Engineer: The binder covers a surface of a bacterial ABM domain-containing protein where an exposed strand and loop run between an aromatic patch and a loop bearing an arginine.

The target sequence is MADSGVYVFERVQGPGRTSREVHDATRSTVQSELDACGGHLWGEFNGLFGVGSNERFVVSWVPEDALEGTSLMWSSAPDIAVLERHVLVPTVRPSSPQPLSEPGLYVFRFFVVDNVSVDEVTRLSQEAWTTFEATSDYRAEPKALFCQADRDAERGVMLLVTWYDGFGSWETSRQPAPAARENFLRRHELTHGTIAYATRLVIGEP

The starting minibinder, 69 residues long, is NEDEEFYKTIFELLYDFLGDKELAEQLIKIAKSLGDGETRSLEHDGWKFTVSYSAKKNTYYINIKRADD

Computed backbone of the complex, before any changes:
Amino acid sequence: MADSGVYVFERVQGPGRTSREVHDATRSTVQSELDACGGHLWGEFNGLFGVGSNERFVVSWVPEDALEGTSLMWSSAPDIAVLERHVLVPTVRPSSPQPLSEPGLYVFRFFVVDNVSVDEVTRLSQEAWTTFEATSDYRAEPKALFCQADRDAERGVMLLVTWYDGFGSWETSRQPAPAARENFLRRHELTHGTIAYATRLVIGEP
Amino acid sequence: NEDEEFYKTIFELLYDFLGDKELAEQLIKIAKSLGDGETRSLEHDGWKFTVSYSAKKNTYYINIKRADD
């Protein structure tokens, strides 16, 4: 397959009051490390809700054999802290590791699930998307549903990344069509906890 | 200065996201009023916005949820 690699999600905090230092390190040091190992940024995200003012989400794709080196990508950027890190693989989306490029709101939703439930969470989500995406009431697209690369433990993390054209669409999507809503409720029953963050994809300038 | 640039940056992100200049201005006013560990909220169009500050982390957080909670 063309995507024989993994995704690395990192919640990263800079030393200042803003996230400028995170952005600078991402587009210099981290970019260089990724280029050197054949990986690339999948996306860098400014936090809007739930993410601190000096934090960003940084998601990278790397070949599997480069994964071990990624734990040190931030080591030459002093005073940058990695607050949270997940090594992820896609379930049904994305189908390729092409970097995100569409401007808009990206909602990161983390699920804590029993790892045996990953397939059912995936099935419920994929089924719901047939109506969730088809409506004319809002514009939204699930860009990714990830699970942990290592599923040996009883519990693990899944990550859903959904694009919206803006807050209005996100607000309206909270009342999806009944069939999608039913599946989202059943999915929720399979989780031990969920948390969502609203972000914007960084395009060019910080 | 750095304080003004910080709040301008956050304002621009909020305004771009929310499409509501007055709401973004109100959230910034709240952020400016917070001391360490303090939390303040406002409600707008059925949503509750909660702003908090942590001096230890040197960070502001804004959270949003439905106001009927």

How do they meet?

Analyst: Every structure and effect here comes from a computational prediction, not a measurement. The binder's third strand pairs with the target backbone at G50 and S53. Its first helix stretches from target R17, past L48, to R200 and the aromatic patch of F49, F167 and W170.

Engineer: On that helix, binder F17 rests against target L48, F49, L105, F167 and W170. What does F17S do?

Analyst: It is predicted to stabilize the complex, and becomes the baseline. Serine keeps the L48 contact and hydrogen bonds to target R200, while binder L18 takes over from L14 against target F49. Despite its many contacts, the ring may have been too bulky for the helix to settle well.

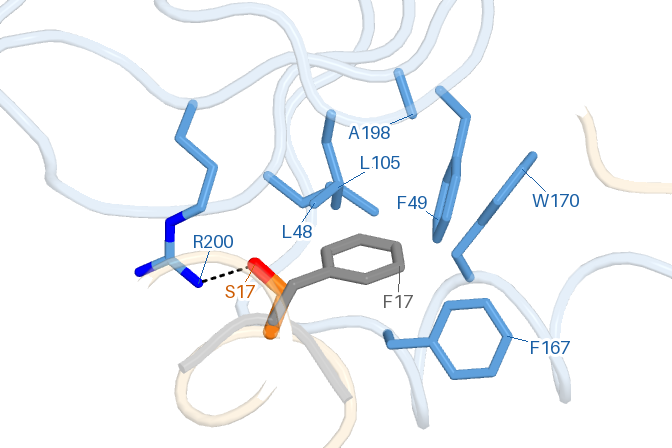
Binder F17S is shown with the old side chain in gray, the new one in orange, and target residues including L48, F49, F167 and R200 in blue. In every panel, a dashed line is a polar contact in that particular model; a bond that most other predictions lack is treated as absent in the text.

Engineer: Binder F6 lies against target R17, T18 and S53. How does F6A fare?

Analyst: It brings a predicted gain, so the baseline now carries F17S and F6A. Alanine touches only R17, but binder T9, I10 and L13 now reach target T18, S53 and N46, respectively. Removing the ring probably lets the helix lie closer.

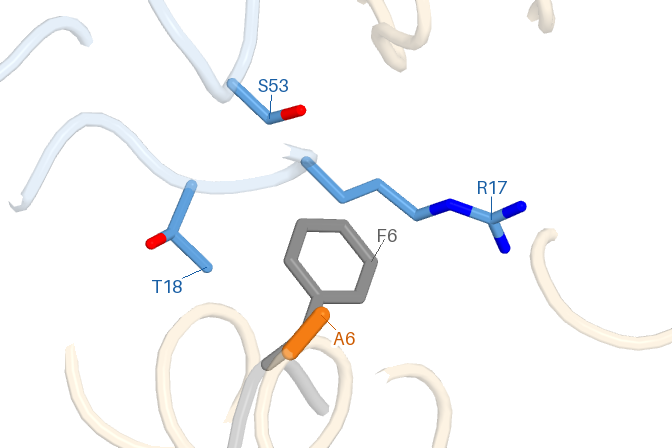
Binder F6A is shown with target R17, T18 and S53.

Engineer: In the third strand, binder I64 contacts target F49, F167 and W170. What about I64P?

Analyst: That replacement is expected to hurt, and isoleucine stays. Proline keeps F49 and F167 but loses W170, and contacts along the binder helix rearrange. Its shorter reach may be responsible, and proline also suits strands poorly because it lacks a backbone amide hydrogen.

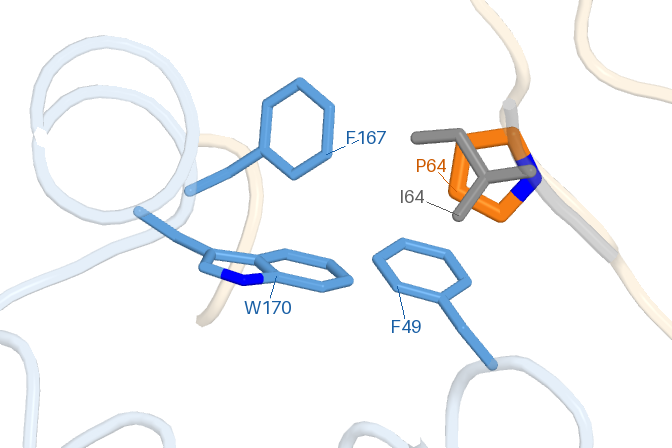
Binder I64P is shown with target F49, F167 and W170.

Engineer: In the current baseline, binder S17 simply leans on target L48. What happens with S17Y?

Analyst: The predicted loss is large. Tyrosine touches target L48, L105 and R200 and hydrogen bonds to R200. Binder D16 trades its backbone hydrogen bond to R200 for a salt bridge, while binder L13 loses R200 and L18 loses target F49. A large ring here seems to displace its neighbors, at a cost its own contacts do not repay.

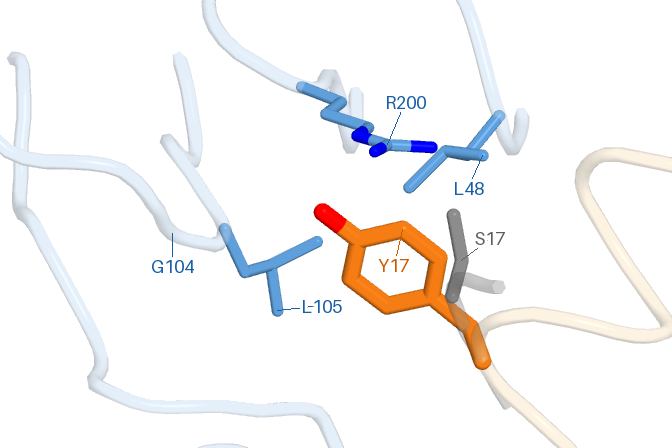
Binder S17Y is shown with target L48, L105 and R200.

Engineer: And S17I, replacing the same serine beside target L48?

Analyst: This mutant is predicted to destabilize the complex, so serine remains. Isoleucine meets target L48 and R200, and binder D16 gains a salt bridge to R200, but binder Y60 loses its hydrogen bond to target R17. With phenylalanine, tyrosine and isoleucine all behind serine, small size is the likely preference.

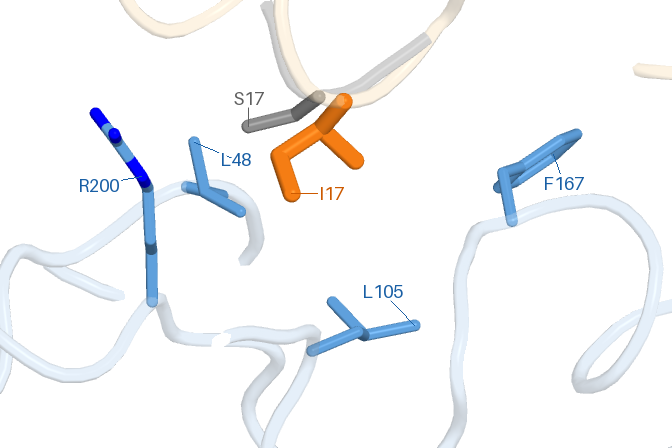
Binder S17I is shown with target L48, L105, F167 and R200.

Engineer: Binder L13 sits against target N46, L48 and R200. What follows from L13G?

Analyst: A predicted loss. Glycine only grazes R200, binder D16 loses its backbone bond to that arginine, and the salt bridge from binder D3 to target R17 disappears. Leucine probably holds the middle of the helix in place, whereas glycine leaves a gap and adds flexibility.

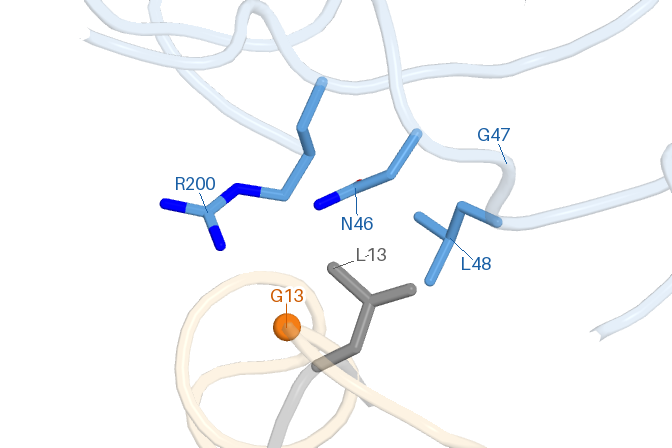
Binder L13G is shown with target N46, G47, L48 and R200.

Engineer: Binder Y60 hydrogen bonds to target R17 and, through its backbone, to target S53. How does Y60R compare?

Analyst: It is predicted to destabilize the complex markedly. The backbone bonds survive, but the new arginine puts positive charge beside R17, and binder A6, T9 and I10 lose their contacts with target R17, T18 and S53. Repulsion plausibly loosens this end of the interface.

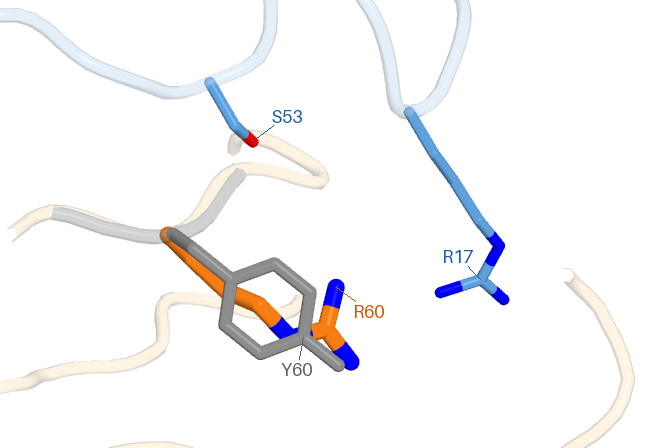
Binder Y60R is shown with target R17 and S53.

Engineer: The backbone of binder D16 hydrogen bonds to target R200. What is the effect of D16V?

Analyst: The prediction is essentially unchanged, and the baseline keeps aspartate. Valine rests against R200 in place of the hydrogen bond, and binder L13 loses target L48. The changes may offset each other, and the negative charge appears dispensable here.

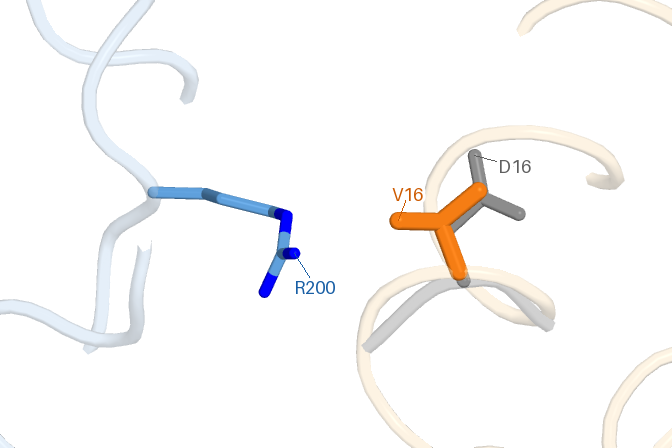
Binder D16V is shown with target R200.

Engineer: Back at binder I64, against target F49, F167 and W170, what does I64Y do?

Analyst: It is expected to hurt. Tyrosine reaches the same aromatic residues, but binder W47 loses contact with target F167. The larger side chain may crowd a patch that isoleucine shares comfortably with the tryptophan.

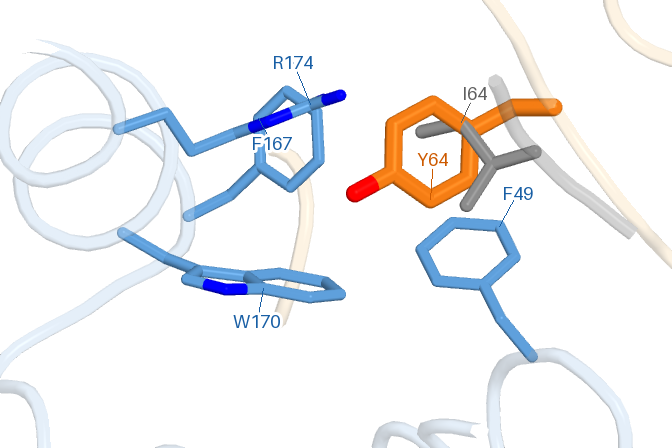
Binder I64Y is shown with target F49, F167, W170 and R174.

Engineer: Binder L18 also touches target F49 and F167. What about L18I?

Analyst: The result is a predicted loss. Isoleucine retains both partners, and the only contact lost is between binder L13 and target R200. Branching nearer the backbone might shift the helix, but the contacts offer no clear explanation.

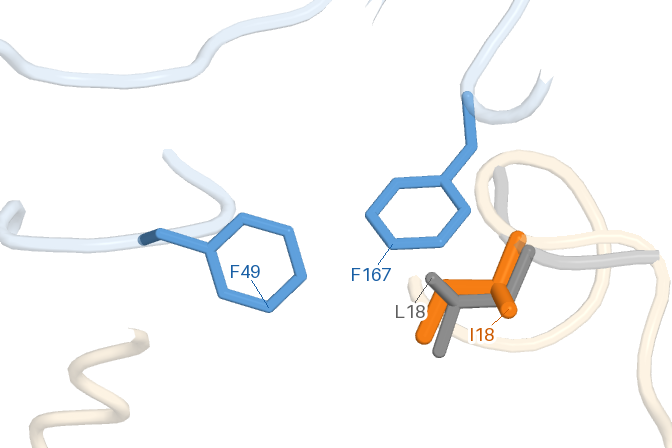
Binder L18I is shown with target F49 and F167.

Engineer: Binder N58 lies along target R17, hydrogen bonds to it and to the backbone of target P15, and uses its own backbone to bond to target N54. How does N58Q fare?

Analyst: It is expected to hurt badly. Glutamine makes none of those bonds and merely brushes target P15, G16, R17, S53 and N54. The amide group is the same, so the extra methylene probably spoils a precise fit.

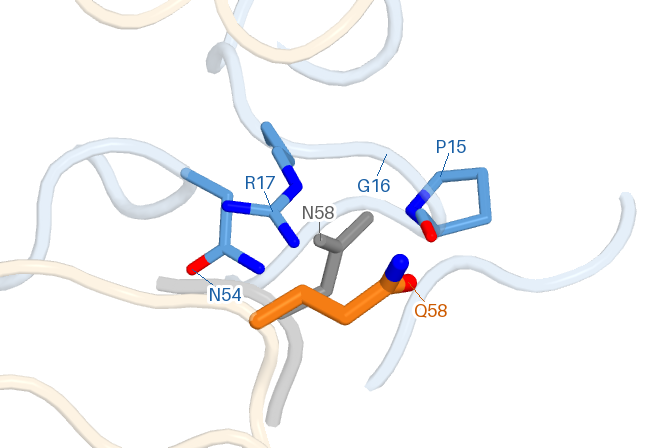
Binder N58Q is shown with target P15, G16, R17 and N54.

Engineer: In the second strand, binder Y53 rests on target R17 and hydrogen bonds to it. What happens with Y53R?

Analyst: That mutant is predicted to destabilize the complex. Both interactions give way to a positive charge near R17. Nearby contacts shift too, with binder K57 bonding to target Q13 instead of N54. As with Y60R, repulsion is the likely cause.

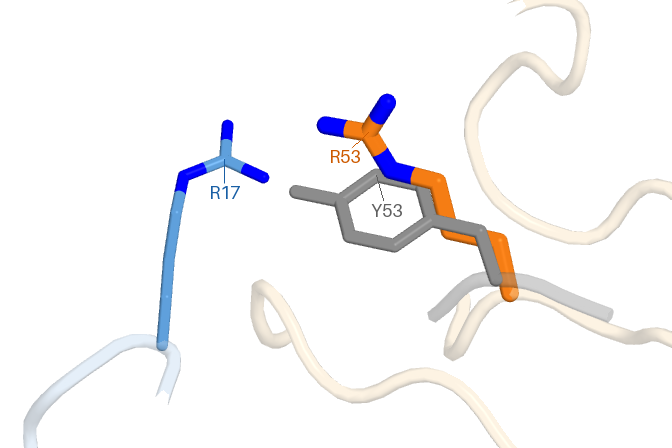
Binder Y53R is shown with target R17.

Engineer: Returning to binder N58 and its bonds to target P15, R17 and N54, what does N58H give?

Analyst: A predicted loss, though smaller than with glutamine. Histidine also forfeits the bonds and makes only glancing contact with the two target loops. Both replacements are polar, which suggests that the site depends on asparagine's length and shape.

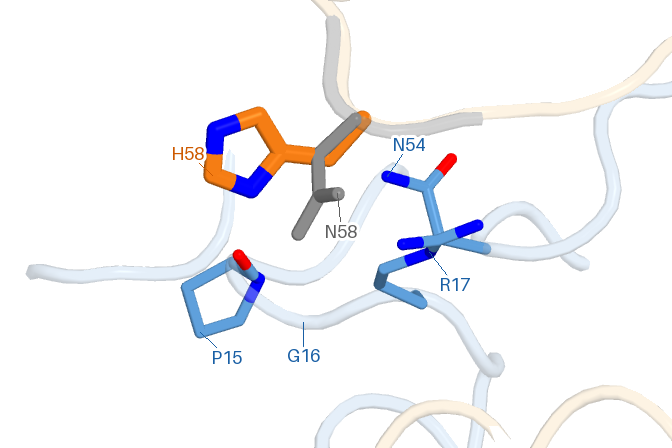
Binder N58H is shown with target P15, G16, R17 and N54.

Engineer: Binder D3 forms a salt bridge with target R17. How does D3Y compare?

Analyst: It is expected to hurt, so aspartate stays. Tyrosine lies against R17 but cannot balance its charge. Farther along, binder L13 loses target L48 and R200, and binder D16 loses its bond to R200. The salt bridge may help position the whole helix.

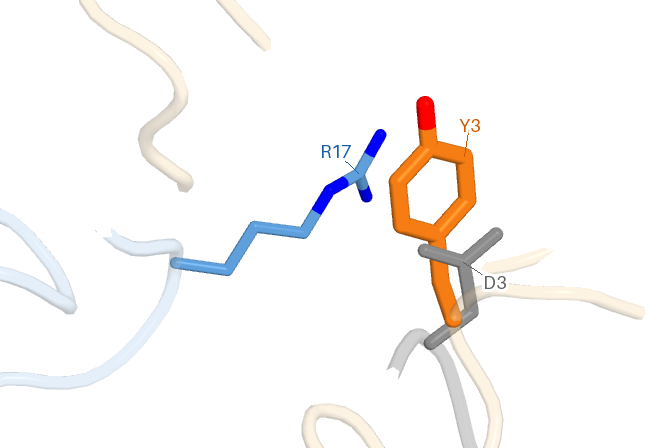
Binder D3Y is shown with target R17.

Engineer: Binder A6 touches only target R17. What does A6V do?

Analyst: It is expected to help, and joins the baseline. Valine reaches both R17 and T18 of the target, and binder T59 gains contact with target G52, although binder Y53 leaves R17 and N58 loses its hydrogen bond to it. Valine seems to fill space that alanine leaves empty, without the bulk of phenylalanine.

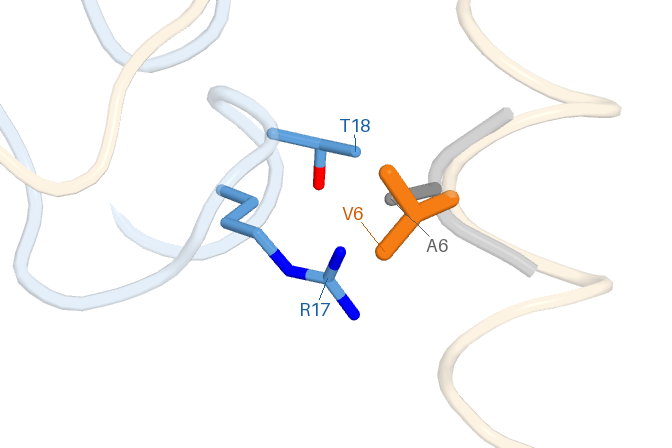
Binder A6V is shown with target R17 and T18.

Engineer: Which design comes out best overall?

Analyst: The one carrying F6V and F17S relative to the start. It shows a large predicted gain over the starting design, and its interface is modelled with confidence.

Its sequence is NEDEEVYKTIFELLYDSLGDKELAEQLIKIAKSLGDGETRSLEHDGWKFTVSYSAKKNTYYINIKRADD

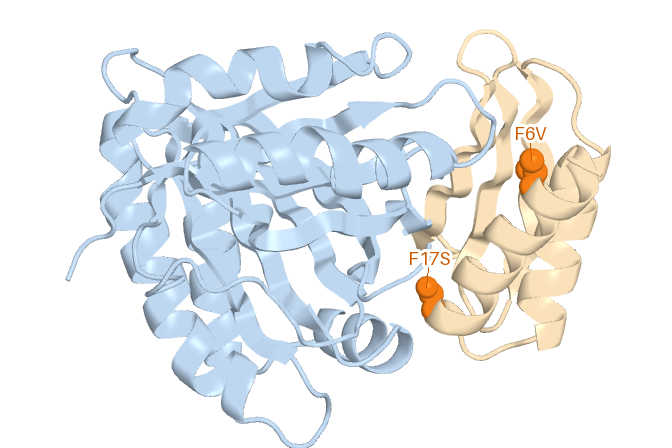
The final complex is shown with the target in pale blue, the binder in pale orange, and the changed side chains, V6 and S17, as orange spheres.

Engineer: So what does this target want from a binder?

Analyst: The predictions favor a strand whose backbone, at binder Y60 and I62, pairs with target S53 and G50, with asparagine at 58 reaching the backbone of target P15. At the target's aromatic patch, they favor binder L18 and I64 alongside W47. On the binder helix, they favor a compact hydrophobic residue such as valine at 6, leucine over glycine at 13, and a small residue such as serine at 17, while 16 accepts aspartate or valine. Aspartate at 3 complements target R17.

They disfavor positive charge at binder 53 or 60, large rings at 6 or 17, isoleucine at 17 or 18, larger side chains at 58, and proline or tyrosine at 64. On this surface, a side chain that lets its neighbors settle can be worth more than one that makes many contacts itself.